# Side-chain requirements for a nanobody against ribosomal protein L29

A surface that mixes charged, polar and greasy groups poses a chemical problem: a binder must cover the hydrocarbon without stranding the polar atoms that it displaces from water. The target here, 50S ribosomal protein L29 from Bacillota, offers such a surface, with a glutamate-rich helix leading through a loop into a second helix. All structures and changes in binding described here come from computation, not measurement.

Target sequence: MGGYESMKMSDLEQKLQQLREELEELEEERTIVLGQTGLHLPGSTVKKYEAEINHIKKQIETVENLLNEKGSN

Starting nanobody: EVQLQASGGGLVQPGGSLRLSCAASGITGVIRLMSWYRQAPGKQREVVATITSRGLQLYQDSVEGRFTISRDMAKNTVYLQMNSLKPEDTAVYFCNAVTFGGGVEWYWGQGTQVTVSS

Structure prediction before any mutation:
């Protein structure tokens, strides 16, 4: 969870922006790395990118849900 | 302006070692990956090793186990430790950095010559 539940709305909004930027950059990094023809690319490398991307996506979902809850009250 | 300065090349006997350095200056964002490429005469430039800001290290098969890429994040510097050098490692070695921030930007350093010969 990363301690998001105790954060203010403004801090959550800033964190959400940071997470979205990081997701976009990580997806681009993955594309560049997997496109470097000639490097040995173990299956673990592909899985590591997928795991990191999914982790960020879950954090985004958590922060979005918390912002929605706080805005409802 | 971003500049990459590569150094550490030289002449070495087979089985010897060299350590290349590449310092990046003028960076206003995060360097997401840095790589070493090499080009032997008459051959295409090829990627040798890549390191990402998250610490992932990748190598071409011919150098894996002999070369180690590493970085110093505080200095924006990437290193290539080359052990057990072979004549086929002879090439000009170039460093490369990729940044994100309004688009993907690729930066190349000047090459440093590595010669492995008896």
């Amino acid at each position: 969870m990363g301690g998001y539940e105790s954060m203010k709305m403004s801090d959550l909004e800033q964190k959400l922006q940071q997470l979205r930027e990081e997701l976009e950059e990580l997806e681009e990094e993955r594309t560049i790395v997997l496109g470097q023809t000639g490097l040995h690319l173990p299956g673990s490398t592909v899985k590591k990118y997928e795991a990191e991307i999914n982790h960020i996506k879950k954090q985004i979902e958590t922060v979005e849900n918390l912002l929605n809850e706080k805005g409802s009250n | 302006e971003v500049q990459l300065q590569a150094s550490g090349g030289g002449l070495v006997q087979p089985g010897g070692s060299l350590r290349l350095s590449c310092a990046a200056s003028g960076i206003t964002g995060v360097i997401r990956l840095m790589s070493w490429y090499r080009q032997a005469p008459g051959k295409q430039r090829e990627v040798v090793a890549t390191i990402t800001s998250r610490g992932l290290q990748l190598y071409q098969d011919s150098v894996e186990g002999r070369f180690t890429i590493s970085r110093d994040m505080a200095k924006n510097t990437v290193y290539l430790q080359m052990n057990s050098l072979k004549p086929e490692d002879t090439a000009v070695y170039f460093c490369n950095a990729v940044t994100f921030g309004g688009g993907v930007e690729w930066y190349w350093g000047q090459g440093t010559q590595v010669t492995v010969s008896s």

Numbering is sequential along each chain and follows no antibody scheme. Mutations are always in the binder, and each variant is made from and compared with the working design, the best one up to that point.

## 1. Q57I

Mutant: Q57I; predicted classification: affinity-enhancing. Neither glutamine nor isoleucine at this CDR2 position touches the target steadily, and binder L58 loses its packing on target T45, so the contacts do not explain the gain. Q57I enters the working design.

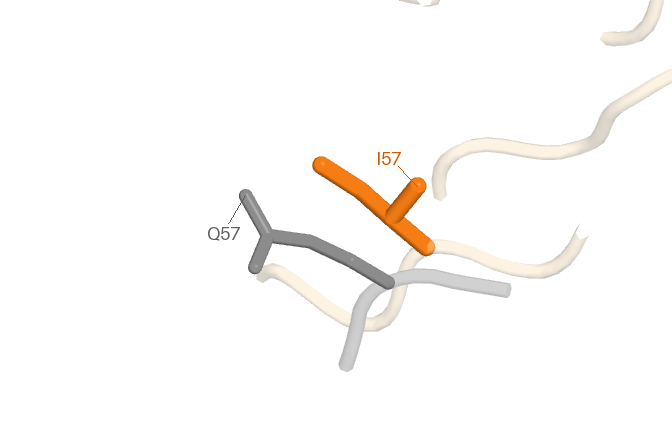
Close-up of Q57I, with no target residue near enough to draw; throughout the close-ups, old side chains are gray, new ones orange and target residues blue. Each close-up shows one of several predicted models, with close polar atoms joined by dashes; the text follows the consensus of the predictions, so the two can differ.

## 2. R54V

The R54V variant is predicted to bind about as well as the working design. In CDR2, arginine packs on target L26 and forms a salt bridge with E52, whereas valine rests against target K48, Y49 and E52. Binder L33 gains packing on target E29 and V33, while several contacts with target Q36 lapse. These exchanges may cancel, suggesting that the salt bridge is replaceable. R54 is retained.

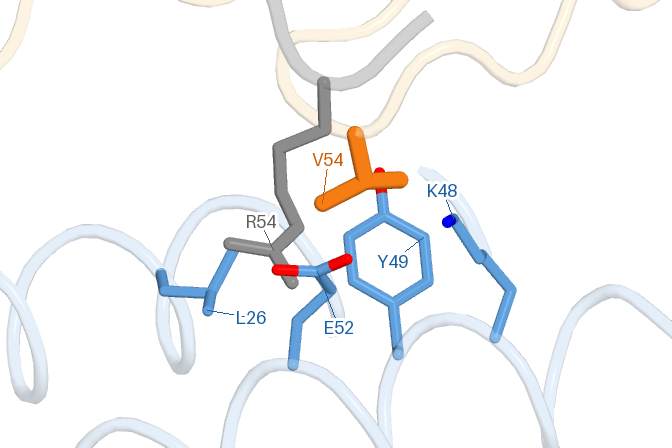
R54V with target L26, K48, Y49 and E52, the old binder superposed on the new pose.

## 3. T50E

The predicted binding call for T50E is a loss. The CDR2 threonine both hydrogen-bonds to and packs against target Q36. Glutamate keeps the bond but packs on target L39 instead, and binder S35, Y37 and V47 all lose their contacts with Q36. The longer, charged side chain probably disrupts the close fit around this glutamine.

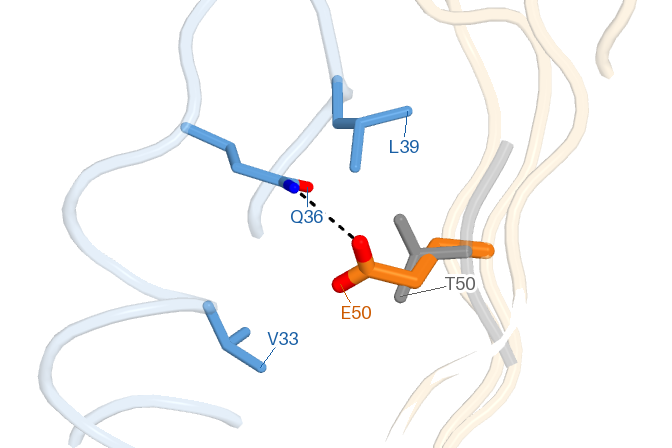
T50E with target V33, Q36 and L39.

## 4. L58N

Note: L58N is expected to weaken the complex greatly. The CDR2 leucine packs on L39 and L41 in the target loop, and with asparagine no reliable pose emerges. Since the two side chains are of similar size, the likely cause is a polar amide placed against a hydrophobic patch.

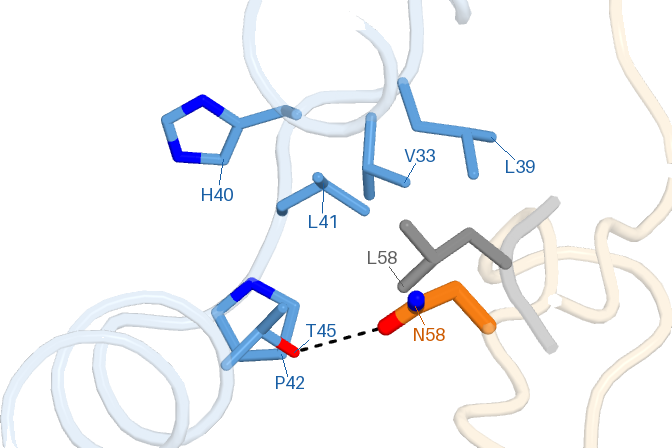
L58N with target V33, L39, H40, L41, P42 and T45.

## 5. R32F+T52E+L58I

For R32F+T52E+L58I, the model expects binding to fall sharply. In the working design, R32 of CDR1 forms salt bridges with target E25 and E29, T52 of CDR2 packs on target E29, and L58 covers the target's loop leucines. The variant cannot be placed with confidence. Removing a cation and adding an anion beside the acidic helix plausibly hurts, but no mutation is isolated.

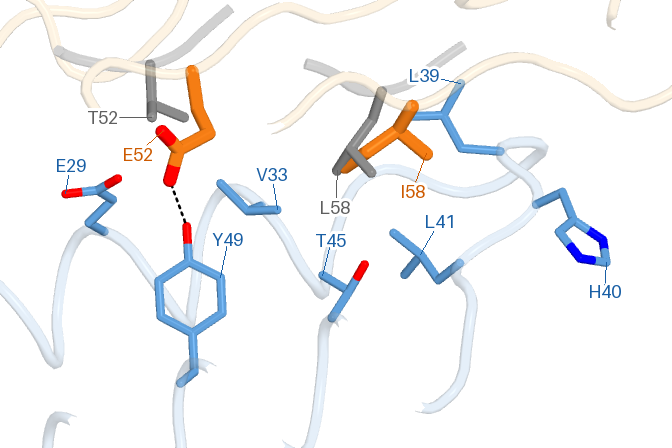
L58I and T52E with target E29, V33, L39, L41, T45 and Y49.

## 6. T50S

Against the working design, T50S is predicted to lose heavily on binding. Serine preserves the hydrogen bond to target Q36 but, lacking threonine's methyl group, no longer packs against it. Binder V47 also leaves Q36, and binder L33 and R54 lose contacts with target I32 and E52, respectively. Together with T50E, this suggests that position 50 needs threonine's shape as well as a hydrogen bond.

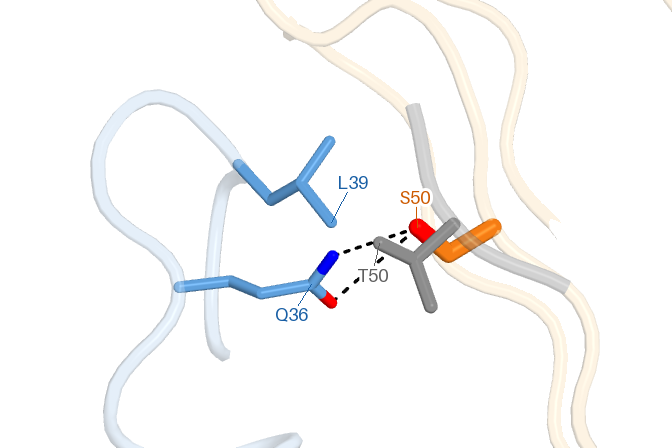
T50S with target Q36 and L39.

## 7. L33Y+R54G+Y59W

Mutant: L33Y+R54G+Y59W; predicted classification: strongly affinity-reducing. Beforehand, L33 of CDR1 packs on target I32, R54 contacts target L26 and E52, and Y59 of CDR2 makes a backbone-to-backbone hydrogen bond with target H40. Afterwards, the binder has no dependable pose. Crowding by the larger rings and the flexibility of glycine are both possible causes.

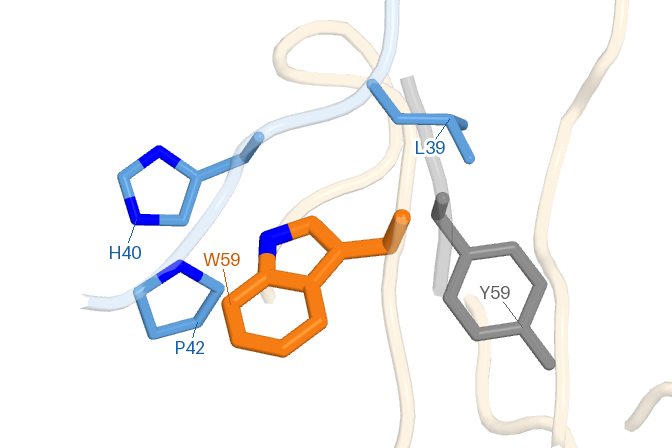
Y59W with target L39, H40 and P42.

## 8. L33I+G101K+V104T

The L33I+G101K+V104T variant is predicted to bind more avidly than the working design. Isoleucine extends the packing of position 33 from target I32 to E29 and V33 as well. In CDR3, threonine 104 hydrogen-bonds to target E28, which valine only packs against, while position 101 makes no steady contact as glycine or lysine. Broader packing and the new bond may both contribute, and all three mutations are carried forward.

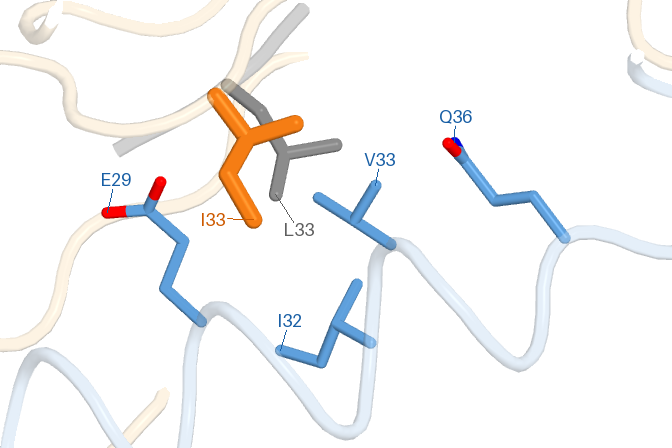
L33I with target E29, I32, V33 and Q36.

## 9. T52I+L58Q+Y59L

The predicted binding call for T52I+L58Q+Y59L is a large loss. Isoleucine 52 adds target V33 to the existing contact with E29, but glutamine 58 keeps only L39 of the target's L39, L41 and T45. Leucine 59 merely grazes the loop, and the backbone bond to target H40 disappears, as does the bond from binder D61. A loosened hold on the loop would agree with L58N, although the effects cannot be separated.

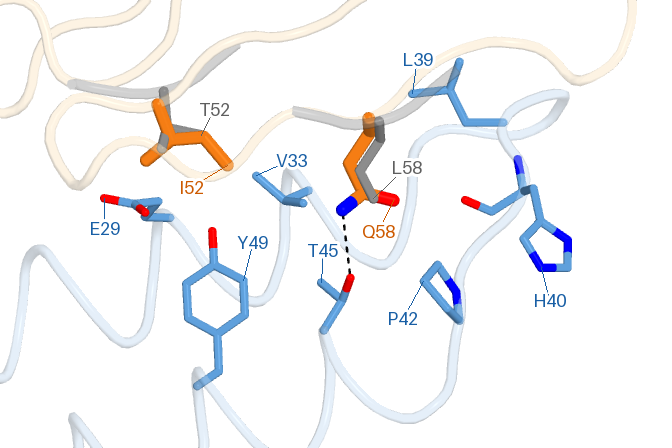
L58Q and T52I with target E29, V33, L39, H40, T45 and Y49.

## 10. S35N

Note: S35N is expected to weaken the complex. Serine and asparagine at this CDR1 position both hydrogen-bond to target Q36. With asparagine, however, binder T50 stops packing on Q36, and binder D61 loses its bond to target H40. The bulkier amide may force its neighbors out of position.

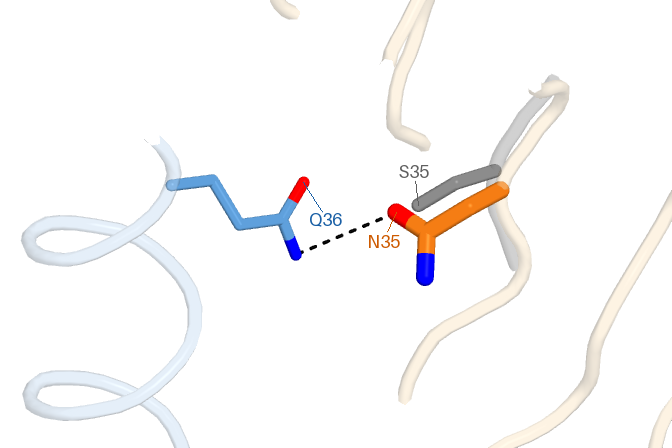
S35N with target Q36.

## 11. R54H+F100N+W106M

For R54H+F100N+W106M, the model expects binding to fall steeply. R54, here bridging to target E22 and E29 and packing on L26, becomes a histidine that only packs on E29. In CDR3, F100 lies across target E25, E28, E29 and I32, whereas asparagine scarcely reaches E25. Methionine 106 loses tryptophan's contact with target I32. The combined retreat from the helix probably outweighs a new hydrogen bond from binder T52 to target E29.

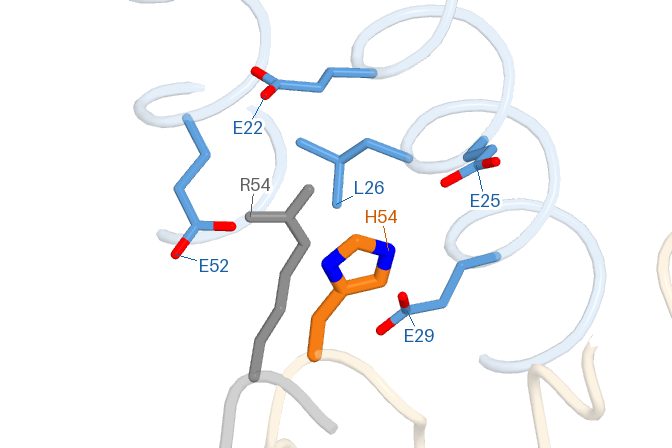
R54H with target E22, E25, L26, E29 and E52.

## 12. I33R+R54A+L58A

Against the working design, I33R+R54A+L58A is predicted to lose badly on binding. Arginine replaces the isoleucine packed on target E29, I32 and V33, while the alanines remove the salt bridges of R54 and the bulk that L58 lays against the target loop. No convincing pose results, and any of these changes could be responsible.

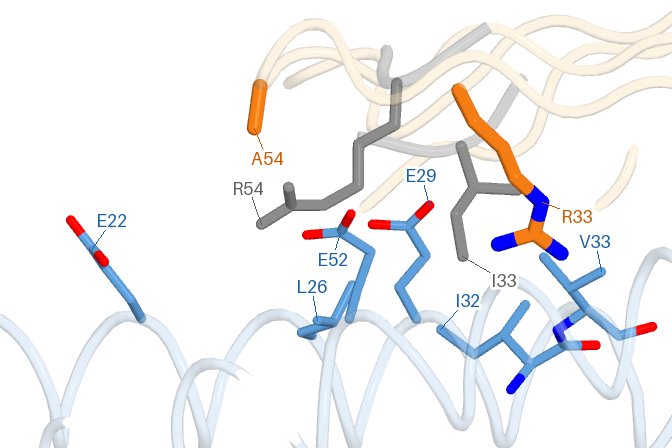
I33R and R54A with target E22, L26, E29, I32, V33 and E52.

## 13. I33K

Mutant: I33K; predicted classification: strongly affinity-reducing. This mutation alone leaves the binder without a trustworthy pose. Although target E29 is nearby, the isoleucine also covers target I32 and V33, where an ammonium group would probably lose hydration without compensation. An acidic target does not necessarily favor a cation at every position.

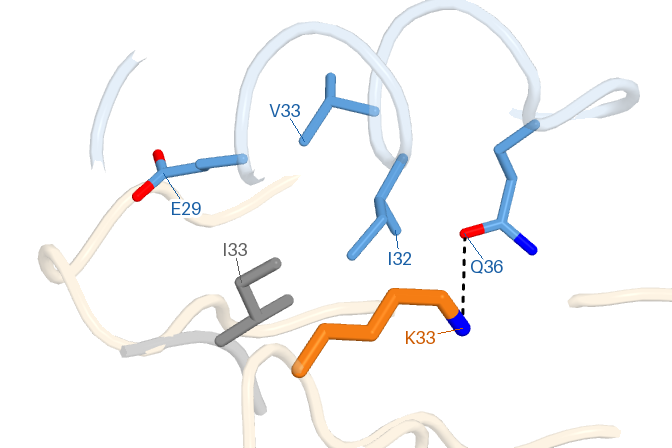
I33K with target E29, I32, V33 and Q36.

## 14. Y59F

The Y59F variant is predicted to bind about as well as the working design. Both residues make the same backbone hydrogen bond with target H40, so the tyrosine hydroxyl appears dispensable. Y59 stays in the working design.

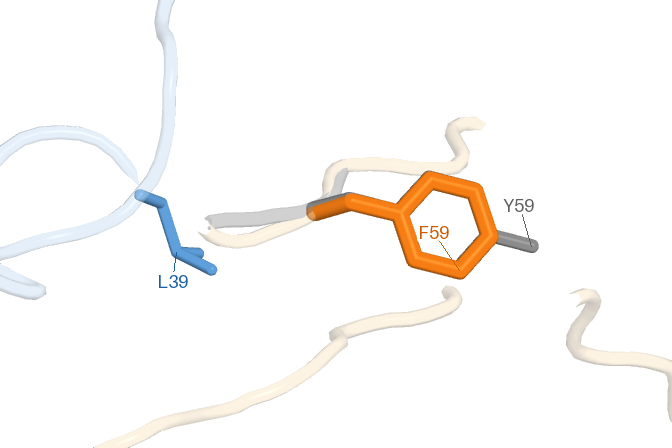
Y59F with target L39.

## 15. S35R+T52L+R54L

The predicted binding call for S35R+T52L+R54L is a large loss. Arginine 35 still hydrogen-bonds to target Q36, but binder Y37 and V47 lose contact with that residue. Leucine 52 moves from target E29 to V33 and Y49, and leucine 54 gives up the salt bridges while packing on target L26, Y49 and E52. Crowding around Q36 would fit the S35N result, but remains an inference.

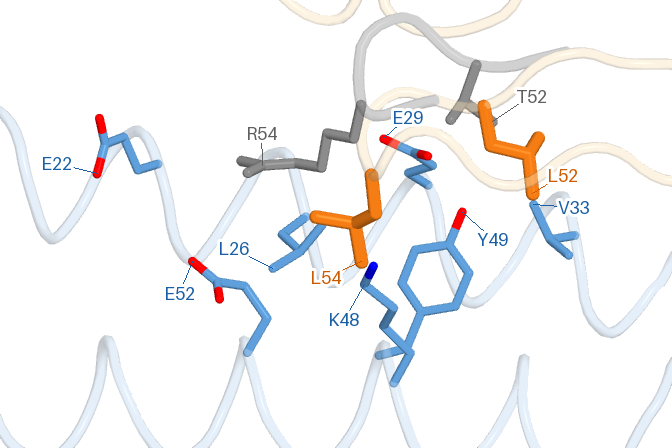
R54L and T52L with target E22, L26, E29, V33, K48, Y49 and E52.

## 16. L56Q+F100H+W106Y

Note: L56Q+F100H+W106Y is expected to weaken the complex. Glutamine 56 in CDR2 retains leucine's packing on target T45 and Y49. Histidine 100 packs on target E25 and hydrogen-bonds to E28, but lacks phenylalanine's contacts with E29 and I32. Tyrosine 106 only brushes target I32, so thinner nonpolar coverage of the helix is a plausible cause.

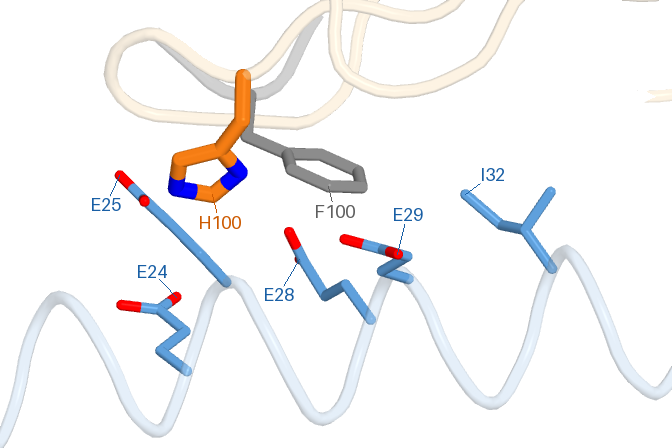
F100H with target E24, E25, E28, E29 and I32.

## 17. L56T+F100L+E105R

For L56T+F100L+E105R, the model expects binding to rise. Threonine 56 largely withdraws from target T45 and Y49, while leucine 100 keeps the packing on target E25, E28 and E29 but not I32. Position 105 in CDR3 makes no steady contact before or after, though reversing its charge may suit the acidic surface. Binder K101 gains a salt bridge with target E21, and R54 a backbone hydrogen bond to target K48. The three mutations are adopted together, with their individual contributions unresolved.

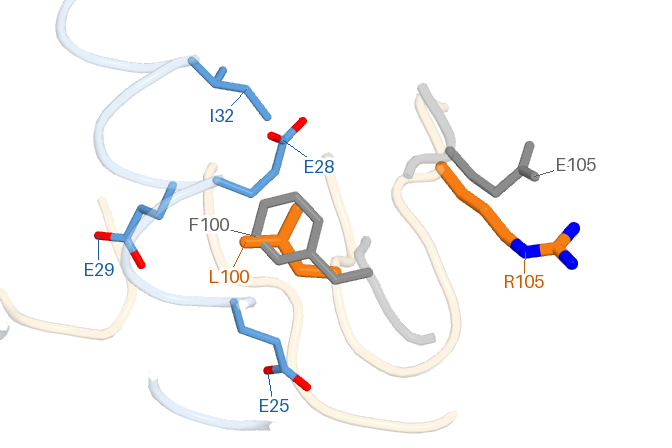
F100L and E105R with target E25, E28, E29 and I32.

## 18. L100G

Against the working design, L100G is predicted to lose on binding. Leucine packs along target E25, E28 and E29, whereas glycine hardly touches E25. Binder R32 also loses its salt bridges to target E22 and E29, and new hydrogen bonds from binder T52 and T56 apparently do not compensate. Position 100 seems to need a side chain that covers the glutamates' methylene groups, and L100 is kept.

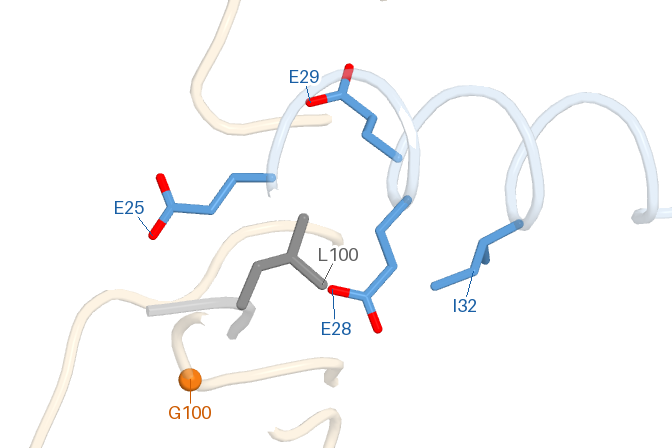
L100G with target E25, E28, E29 and I32.

## The resulting design and what the predictions favor

The best design overall is variant 17, which carries L33I+L56T+Q57I+F100L+G101K+V104T+E105R. It is predicted to bind far better than the starting nanobody, with a confidently modelled interface.

Final sequence: EVQLQASGGGLVQPGGSLRLSCAASGITGVIRIMSWYRQAPGKQREVVATITSRGTILYQDSVEGRFTISRDMAKNTVYLQMNSLKPEDTAVYFCNAVTLKGGTRWYWGQGTQVTVSS

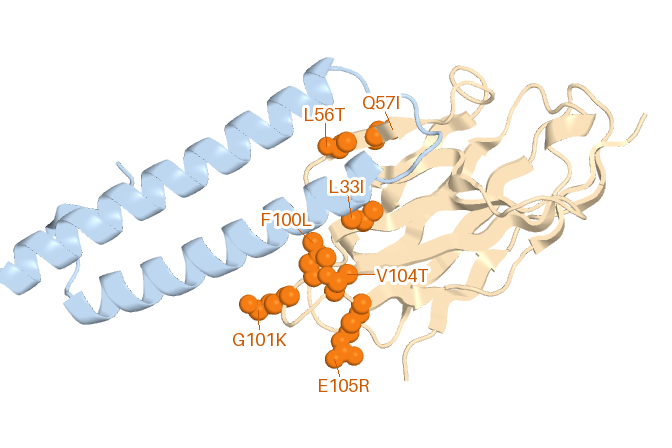
The whole final complex, with the target pale blue, the binder pale orange and side chains that differ from the start shown as orange spheres.

Along the target's acidic helix, the predictions favor flexible cations alongside nonpolar packing. Binder R32, R54 and K101 pair with target glutamates, although valine can replace R54 at no evident cost. Binder I33, L100 and W106 cover hydrocarbon on this helix, including target I32 and V33, while T52 packs on target E29 and T104 hydrogen-bonds to target E28.

At target Q36, the predictions favor small hydroxyl-bearing residues, serine at binder position 35 and threonine at 50, supported by framework V47. Further along the loop, they favor leucine at binder position 58 against target L39 and L41, and either tyrosine or phenylalanine at 59, whose backbone bonds to target H40.

The changes to avoid in the binder are a positive charge at 33, a polar amide at 58, a larger residue at 35, a longer or smaller one at 50, and loss of the side chain at 100. In these models, preserving a hydrogen bond is not enough when the packing around it is lost.